# Reshaping an antibody interface against a phage peptidase

The starting design is an antibody Fv, a pair of heavy and light variable domains, set against a mostly helical patch of a peptidase from Caudoviricetes.

Target sequence, possibly a single domain: MRKLEIESLEELEAIFREKTVDMTDNIREGIEEAMKNKKKTAILFEIFMDGMDTSFEISLASKEWITALENCLKHYGEWEMSDEAIDTYLLIKELKSKKL

Starting design: VH: QVQLPESGPRLVKPSETLSLTCSVSGESINNDDYTWTWIRQHPGKGLEWIGNIFYIGFVKYSPSLKTRLTISIDTSKNQFYLRLNSATAADTAVYYCARLSQPYSRSPGYEPGMDVWGQGTTVTVSS VL: DIVMTQSPLSLPVTPGEPASISCRSSQSLLNKRGYNLLDWYLQKPGQSPQLLIYLASNRASGVPDRFSGSGSGTYFTLKISRVEAEDVGVYYCMQSGQFLHTFGQGTKVEIK

Folding the sequences together gives this model.
């Protein structure tokens, strides 16, 4: 789970638009952890905003995991990150086999 | 039985676009077990990998051809395609399509590697 | 980019005798999961290539057990324990690392 410190909601939106390696890793790892712990929701980020005493979480419900992992796979492939792409592909196969 | 016939014009004029189709029969091209591949072989020479398209639509190209090359997929027609712009005589070759099985798949029955190949189609680039 | 170098490029053989072909890569083909991403193909005269060996050492379905692959990292060997007349053709190694693929130059095996 990645912790993000931001100054505004606009900054948060910009971070999600960039589709960086760190963001992609966080999505894949968050889903993998939720799968290992048999959860229905993957917690991806904890958000800390300047001037607030509290944080909030960004998560993905299990119905969204295959689509999110396929996006990760596409990004890792475009970046030529073969080990991460393979790991992502294997998670997708595991999820599809359990749906039966 | 899976088959991968290649089709397209056998003669292409210099500066024109070389366009080929691989038609997949016997299975769906929209399958996360496979990557779809183009290979060519110049007269009297060895095999040259051209590029791959993955089931989710992203592509990888040979660096030497990347600036002229487009590979695409049409899942509704069960086909994938090769376009090579600005053809020259150096693009004269036999072109193969192949199915690449993923090395880490848990799917039963298939081994990693390019296990199914088309018969090849000869393309000549000449005036 | 990974360069694949085969040796020899031409291999005349006598039927019944062993044969050996080597393949070297400019970078290690051993991935983090312990697989060597190296395949062997045979192209018989007038035919499309066919898969012989995958992941360095595994025979593809239907490949006779006289074919064996070995090696790891940057150096790999294909062996034919007893060459038969049907084994003539051009043998290629191919690397599958990093989403790019590179064939070796080929080894032409022929009956002398």
């Amino acid at each position: 789970m990645r912790k993000l410190e931001i100054e505004s909601l606009e900054e948060l939106e910009a971070i999600f638009r960039e589709k960086t390696v760190d963001m992609t890793d966080n999505i894949r790892e968050g889903i993998e952890e939720a799968m290992k712990n048999k959860k229905k929701t993957a917690i991806l980020f904890e958000i800390f905003m300047d001037g607030m005493d509290t944080s909030f979480e960004i998560s993905l419900a299990s119905k969204e995991w295959i689509t999110a992992l396929e996006n990760c796979l596409k990004h890792y492939g475009e970046w030529e990150m073969s080990d991460e792409a393979i790991d992502t592909y294997l998670l997708i196969k595991e999820l599809k086999s359990k749906k039966l | 039985q899976v088959q991968l016939p290649e089709s397209g014009p056998r003669l292409v004029k210099p500066s024109e676009t070389l366009s080929l189709t691989c038609s997949v029969s016997g299975e769906s091209i929209n399958n996360d077990d496979y990557t779809w591949t183009w290979i060519r072989q110049h007269p009297g020479k060895g095999l040259e990998w051209i590029g791959n398209i993955f089931y989710i639509g992203f592509v990888k190209y040979s660096p030497s051809l990347k600036t002229r090359l487009t590979i695409s997929i049409d899942t509704s027609k069960n086909q994938f395609y090769l376009r090579l712009n600005s053809a020259t005589a150096a693009d004269t070759a036999v072109y193969y399509c192949a199915r690449l099985s993923q090395p880490y798949s848990r799917s039963p029955g298939y081994e990693p590697g390019m296990d199914v190949w088309g018969q090849g189609t000869t393309v000549t680039v000449s005036s | 980019d990974i360069v694949m170098t085969q040796s020899p490029l031409s291999l005349p053989v006598t039927p019944g005798e062993p044969a050996s072909i080597s393949c070297r890569s400019s970078q290690s083909l051993l991935n983090k999961r312990g697989y060597n991403l190296l395949d062997w193909y045979l192209q018989k005269p007038g035919q499309s290539p066919q898969l012989l060996i995958y992941l360095a050492s595994n025979r593809a379905s239907g490949v006779p057990d006289r074919f064996s692959g070995s090696g790891s990292g940057t150096y790999f060997t294909l062996k034919i324990s007893r060459v038969e007349a049907e084994d003539v053709g051009v043998y290629y190694c191919m690397q599958s690392g990093q989403f790019l693929h590179t064939f070796g130059q080929g080894t032409k095996v022929e009956i002398k």

Residues are numbered sequentially along each chain. The second heavy-chain binding loop lies along the target from Glu70 to Glu80, the first meets its Lys93 and Lys96, and the third covers its Ile86, Tyr89 and Leu90. The light chain reaches from target Gly77 to Asp87. All structures and binding outcomes here are computed by a model, not measured. Each mutant is built on, and compared with, the best design so far, called the reference.

## 1. Heavy position 56

Heavy isoleucine 56, which rests against target Glu70, Leu73 and Lys74, changes to phenylalanine. Predicted binding is much weaker. The model cannot place the antibody reliably, so a poor fit of the rigid, nonpolar ring is only a guess.

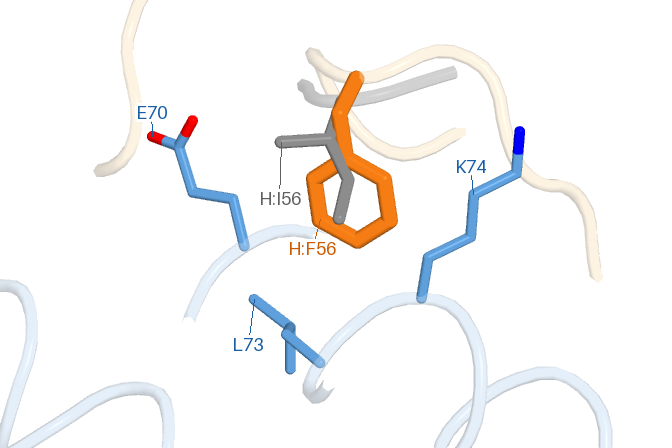
Heavy isoleucine 56 (gray) to phenylalanine (orange), overlaid on the reference, with target Glu70, Leu73 and Lys74 in blue. Each close-up shows one of several predicted models, with close polar atoms joined by dashes; the text follows the consensus of the predictions, so the two can differ.

## 2. Heavy position 55

Changing heavy tyrosine 55 to phenylalanine takes the hydroxyl from a residue that only grazes target Glu70, Leu73 and Ile92. By the model, this mutant is far less likely to bind. No dependable complex emerges. The hydroxyl may matter, though such faint contacts do not explain why.

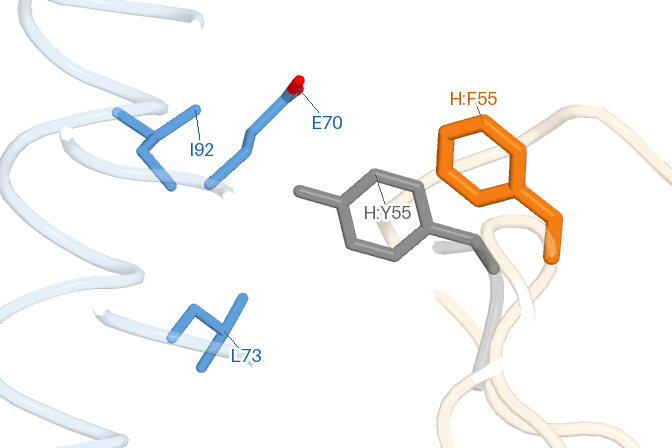
Heavy tyrosine 55 to phenylalanine, overlaid near target Glu70, Leu73 and Ile92.

## 3. Light positions 32 and 98

This mutant changes light lysine 32 to histidine and light glutamine 98 to proline. The lysine forms a salt bridge with target Asp83, while the glutamine brushes target Ser82. Predicted binding is improved, and both changes enter the reference.

The histidine hydrogen-bonds to target Asp83, including its backbone, and to Asp87, while leaning on Ile86. The proline settles against target Ser82. Heavy Tyr55 and Phe58 also gain contact with target Tyr89 and Glu78, respectively. Spanning both aspartates may be worth more than the salt bridge, but either change could be responsible.

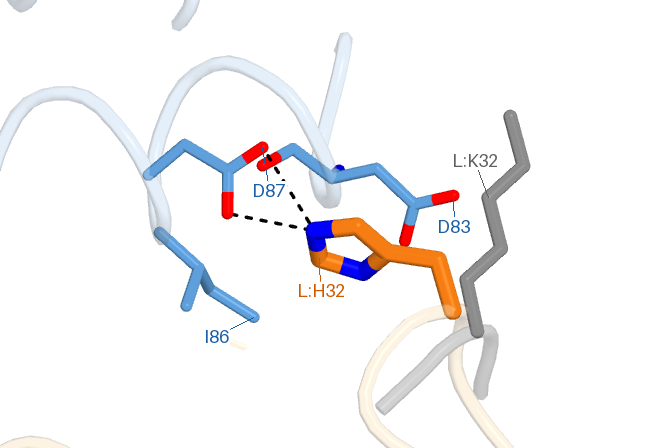
Light lysine 32 to histidine, with target Asp83, Ile86 and Asp87.

## 4. Heavy positions 33 and 107

Heavy aspartate 33 and serine 107 both change to tyrosine. The aspartate pairs with the charge of target Lys93, which the serine scarcely reaches. The result is a much poorer predicted binder with no reliable placement. Lost charge pairing or crowding by the rings could be the cause.

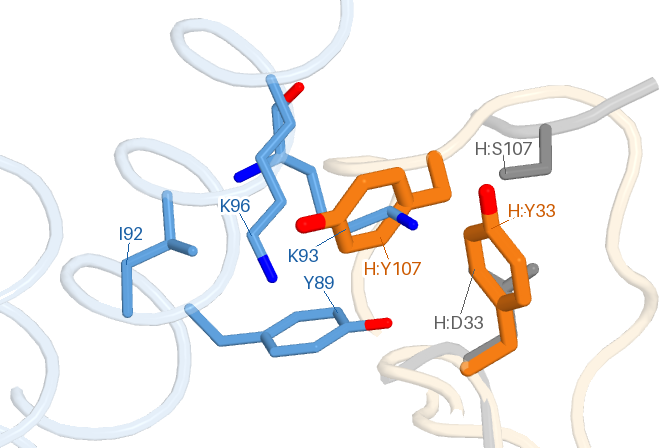
Heavy aspartate 33 and serine 107 to tyrosine, overlaid near target Tyr89, Ile92, Lys93 and Lys96.

## 5. Heavy position 56 and light position 99

Heavy isoleucine 56, on target Glu70, Leu73 and Lys74, changes to leucine. Light phenylalanine 99, covering target Gly77, Glu80, Ser82 and Ala85, changes to methionine. Predicted binding is reduced.

The leucine loses Leu73, the methionine keeps only Gly77, and some contacts elsewhere disappear. A broad ring probably covers these small target residues better than a flexible chain does, although the leucine may share the blame.

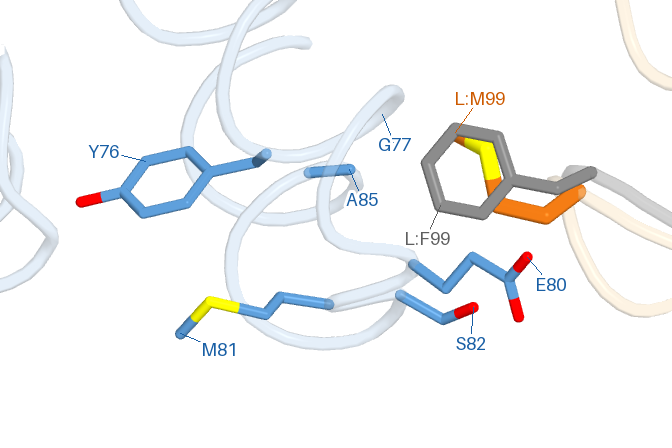
Light phenylalanine 99 to methionine, with target Gly77, Glu80, Ser82 and Ala85.

## 6. Light positions 98 and 99

Light proline 98, against target Ser82, changes to alanine, and light phenylalanine 99, on the target patch around Gly77 and Ala85, changes to proline. Predicted binding is far weaker.

The alanine just skims target Met81, and the new proline meets target Glu78 and Met81. Heavy-chain contacts are both gained and lost. Moving the proline and removing the ring likely draws this loop off its patch.

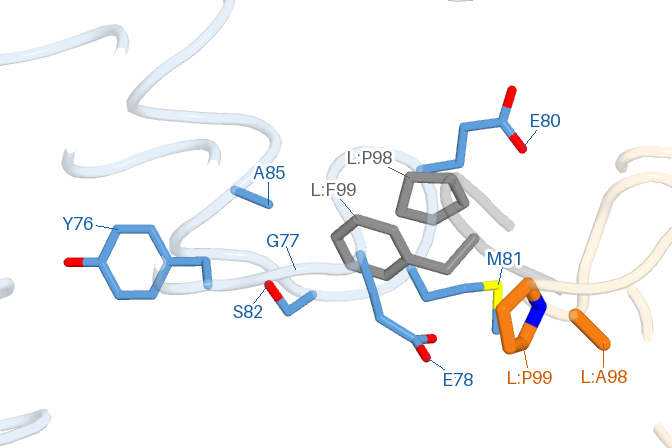
Light proline 98 to alanine and phenylalanine 99 to proline, with target Glu78, Met81 and Ser82.

## 7. Heavy position 55

Heavy tyrosine 55, now lying against target Tyr89, changes to arginine. The model finds binding much less likely and gives no trustworthy arrangement. A positive charge may be unwelcome near target Lys96, but since phenylalanine also fares badly, the position may need tyrosine's combination of ring and hydroxyl.

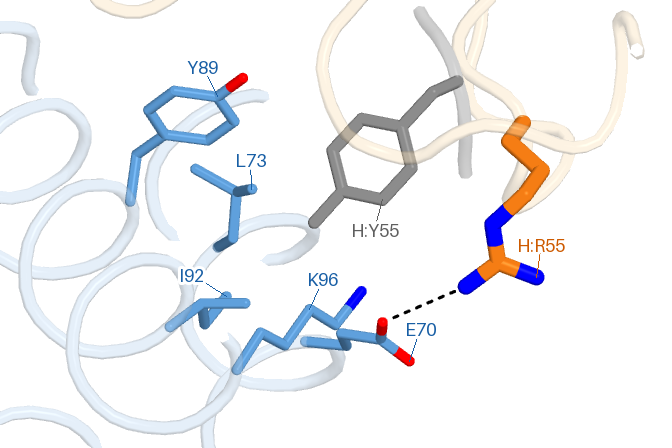
Heavy tyrosine 55 to arginine, with target Glu70, Tyr89 and Lys96.

## 8. Heavy position 32

Heavy aspartate 32 changes to glutamate. The aspartate forms salt bridges with target Lys93 and Lys96, and its backbone hydrogen-bonds to target Tyr89. This mutant is a poorer predicted binder.

The glutamate holds only Lys96, and heavy Tyr55 shifts from target Tyr89 to Glu70. With the charge preserved, the extra length is the likely problem.

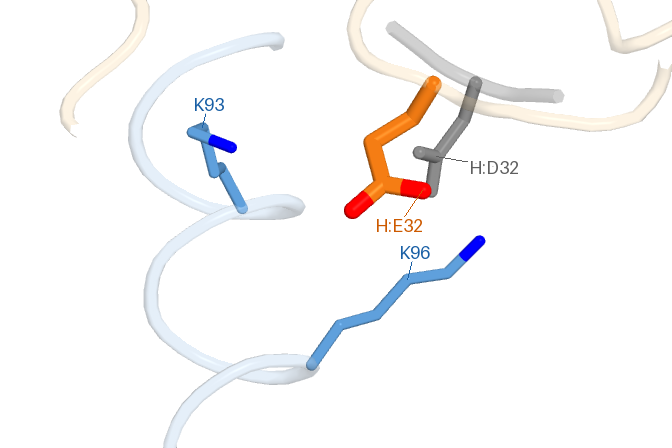
Heavy aspartate 32 to glutamate, with target Lys93 and Lys96.

## 9. Heavy position 56

Heavy isoleucine 56, still touching target Glu70, Leu73 and Lys74, changes to tyrosine. Predicted binding is stronger, and this mutant becomes the reference.

The tyrosine keeps those neighbors and hydrogen-bonds through its own backbone to target Lys74, while light Leu100 gains contact with target Glu80. The contrast with phenylalanine suggests that the hydroxyl suits these charged surroundings, though the contacts reveal no partner for it.

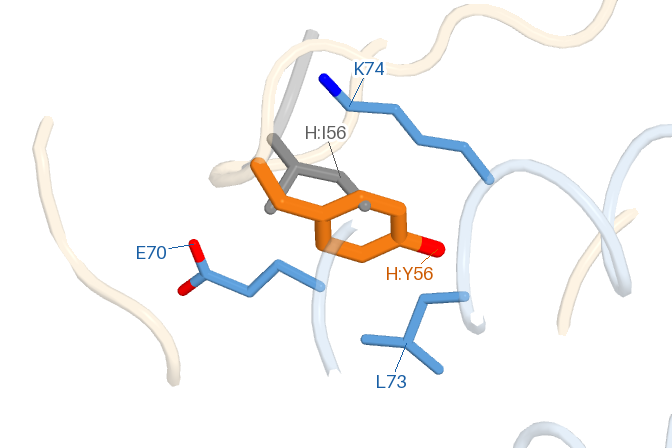
Heavy isoleucine 56 to tyrosine, with target Glu70, Leu73 and Lys74.

## 10. Heavy positions 32 and 58

Heavy aspartate 32, bonded to target Tyr89, Lys93 and Lys96, changes to serine. Heavy phenylalanine 58, lying over target Lys74, Gly77 and Glu78, changes to tyrosine. The pair makes a better predicted binder and is carried forward.

The serine trades the earlier bonds for a hydrogen bond to target Lys96. The tyrosine retains the ring contacts and adds hydrogen bonds to the target backbone at Gly77 and Glu78 and to the Glu78 side chain. Heavy Tyr55 now hydrogen-bonds to target Glu70, and heavy Tyr56 to target Tyr89. This network plausibly outweighs the lost salt bridges and some lost packing, though neither change is tested alone.

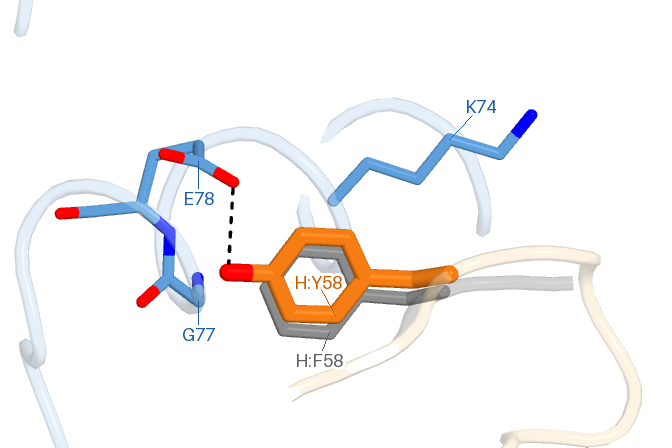
Heavy phenylalanine 58 to tyrosine, with target Lys74, Gly77 and Glu78.

## 11. Heavy position 55 and light position 100

Heavy tyrosine 55 to arginine comes with light leucine 100 to asparagine. The old residues touch target Glu70 and Glu80, respectively. Predicted binding is greatly reduced, and the complex is uncertain. The arginine, already damaging alone in an earlier reference, may be enough to explain this.

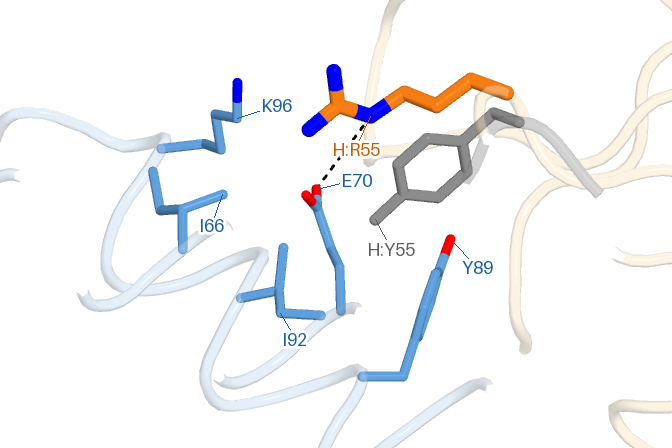
Heavy tyrosine 55 to arginine, with target Glu70, Tyr89, Ile92 and Lys96.

## 12. Heavy position 58 and light position 32

Heavy tyrosine 58, bonded to target Gly77 and Glu78, changes to aspartate. Light histidine 32, bonded to target Asp83 and Asp87, changes to threonine. Binding is far less likely by the model, which settles on no convincing placement. The aspartate may repel target Glu78, and threonine may be too short to span the histidine's partners.

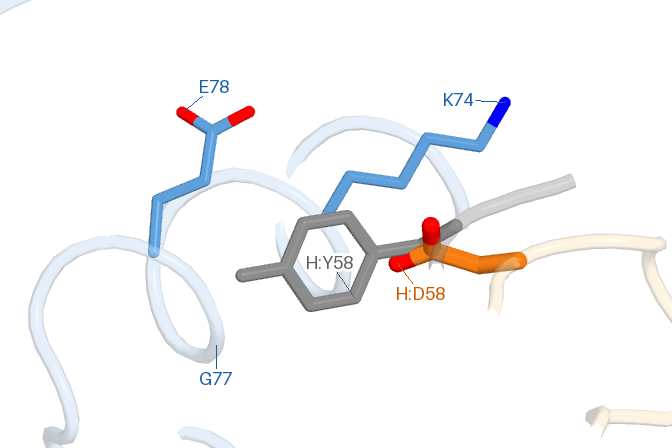
Heavy tyrosine 58 to aspartate, with target Lys74, Gly77 and Glu78.

## 13. Heavy position 60 and light position 99

Here heavy lysine 60 changes to histidine and light phenylalanine 99 to serine. The lysine forms a salt bridge with target Glu80 and hydrogen-bonds to the Gly77 backbone, while the ring now covers target Tyr76, Gly77 and Ala85.

Predicted binding is much weaker, with no dependable contacts to inspect. Histidine, shorter and mostly neutral, probably cannot sustain the salt bridge, and serine offers little packing surface.

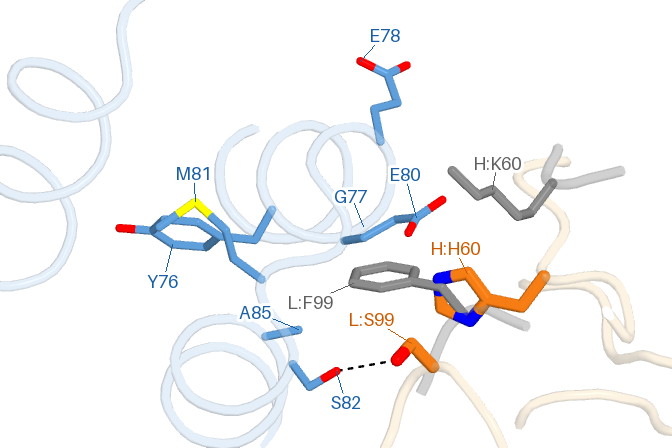
Heavy lysine 60 to histidine and light phenylalanine 99 to serine, with target Tyr76, Gly77, Glu80 and Ala85.

## 14. Light positions 37 and 99

Light leucine 37, against target Ile86, changes to methionine, and light phenylalanine 99, over target Tyr76, Gly77 and Ala85, changes to asparagine. This is a far poorer predicted binder, and its position is unresolved. Losing the ring's nonpolar cover is a plausible cause, though the methionine may contribute.

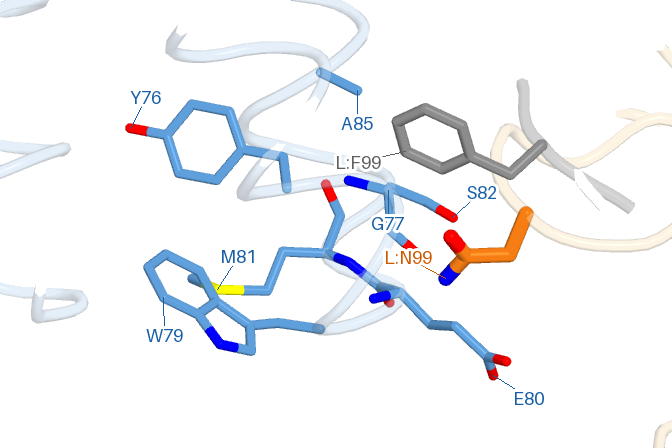
Light phenylalanine 99 to asparagine, overlaid near target Tyr76, Gly77 and Ala85.

## 15. Heavy positions 54 and 55

Heavy phenylalanine 54, in glancing contact with target Tyr89, changes to tryptophan, and heavy tyrosine 55, bonded to target Glu70, changes to arginine. Predicted binding is sharply reduced, without a reliable complex. This matches the other mutants carrying that arginine, so tryptophan's own effect remains unknown.

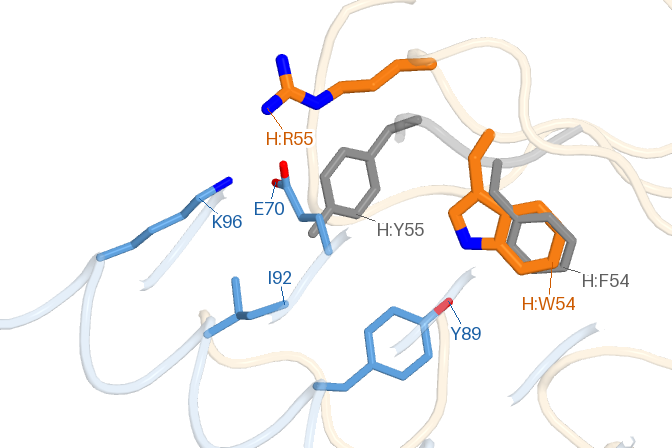
Heavy phenylalanine 54 to tryptophan and tyrosine 55 to arginine, overlaid near target Glu70, Tyr89 and Lys96.

## 16. Light positions 37 and 100

Light leucine 37 changes to threonine and light leucine 100 to valine. The leucines rest on target Ile86 and Glu80, respectively. The model rates this mutant much less likely to bind and cannot seat it securely. Both replacements are shorter and branch close to the backbone, so they may fall short of the target or distort their loops.

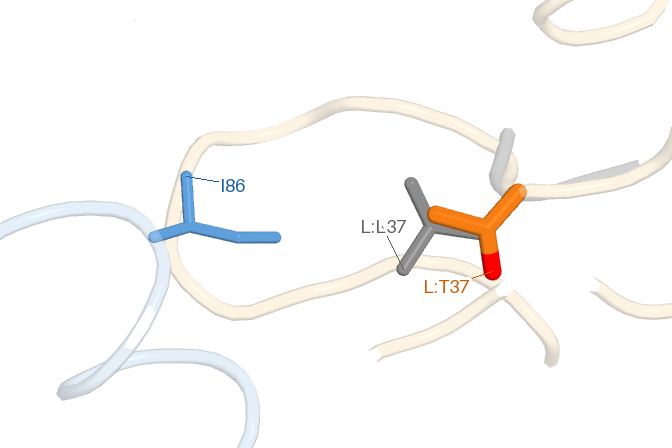
Light leucine 37 to threonine, overlaid near target Ile86.

## 17. Heavy position 56 and light position 32

Heavy tyrosine 56, touching target Glu70, Leu73, Lys74 and Tyr89, changes to glutamine. Light histidine 32, spanning target Asp83 and Asp87, changes to tyrosine. Predicted binding is far weaker, and no clear arrangement emerges. Glutamine may lack the needed breadth, or tyrosine may be too large for the histidine's place.

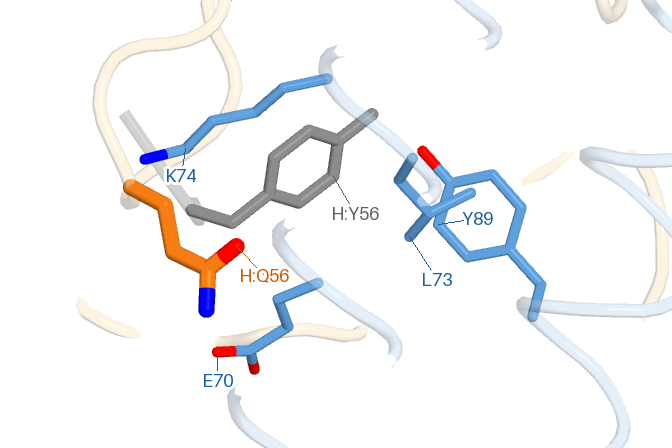
Heavy tyrosine 56 to glutamine, overlaid near target Glu70, Leu73, Lys74 and Tyr89.

## What this target wants

Mutant 10 is the best design and a far better predicted binder than the start. It carries heavy Ser32, Tyr56 and Tyr58 with light His32 and Pro98.

Final design: VH: QVQLPESGPRLVKPSETLSLTCSVSGESINNSDYTWTWIRQHPGKGLEWIGNIFYYGYVKYSPSLKTRLTISIDTSKNQFYLRLNSATAADTAVYYCARLSQPYSRSPGYEPGMDVWGQGTTVTVSS VL: DIVMTQSPLSLPVTPGEPASISCRSSQSLLNHRGYNLLDWYLQKPGQSPQLLIYLASNRASGVPDRFSGSGSGTYFTLKISRVEAEDVGVYYCMQSGPFLHTFGQGTKVEIK

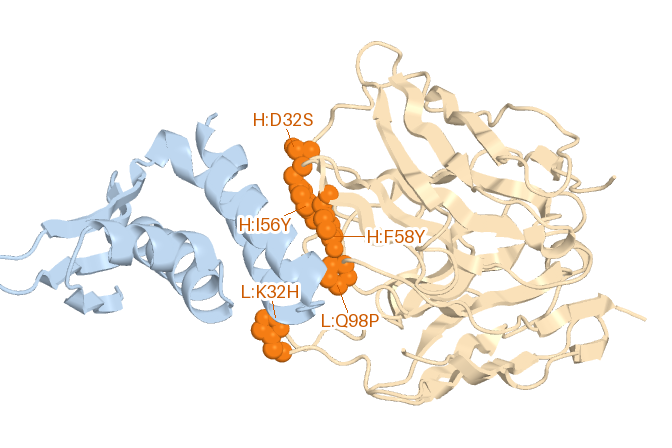
The final complex, with the target pale blue, the antibody pale orange and the changed side chains as orange spheres.

The predictions favor tyrosines at heavy 55, 56 and 58, where rings cover the helical surface and hydrogen bonds reach target Glu70, Tyr89 and Glu78. They also favor a long positive side chain at heavy 60 for target Glu80, and a short polar one at heavy 32 for target Lys96.

On the light chain, the favored set is histidine at 32 between target Asp83 and Asp87, proline at 98, phenylalanine at 99 over target Gly77 and Ala85, and leucines at 37 and 100. These preferences, like those at heavy 58 and 60, rest on paired changes.

The predictions argue against arginine at heavy 55, phenylalanine at heavy 55 or 56, glutamate at heavy 32, paired bulky rings near target Lys93, and shrinking the light chain's nonpolar contact residues.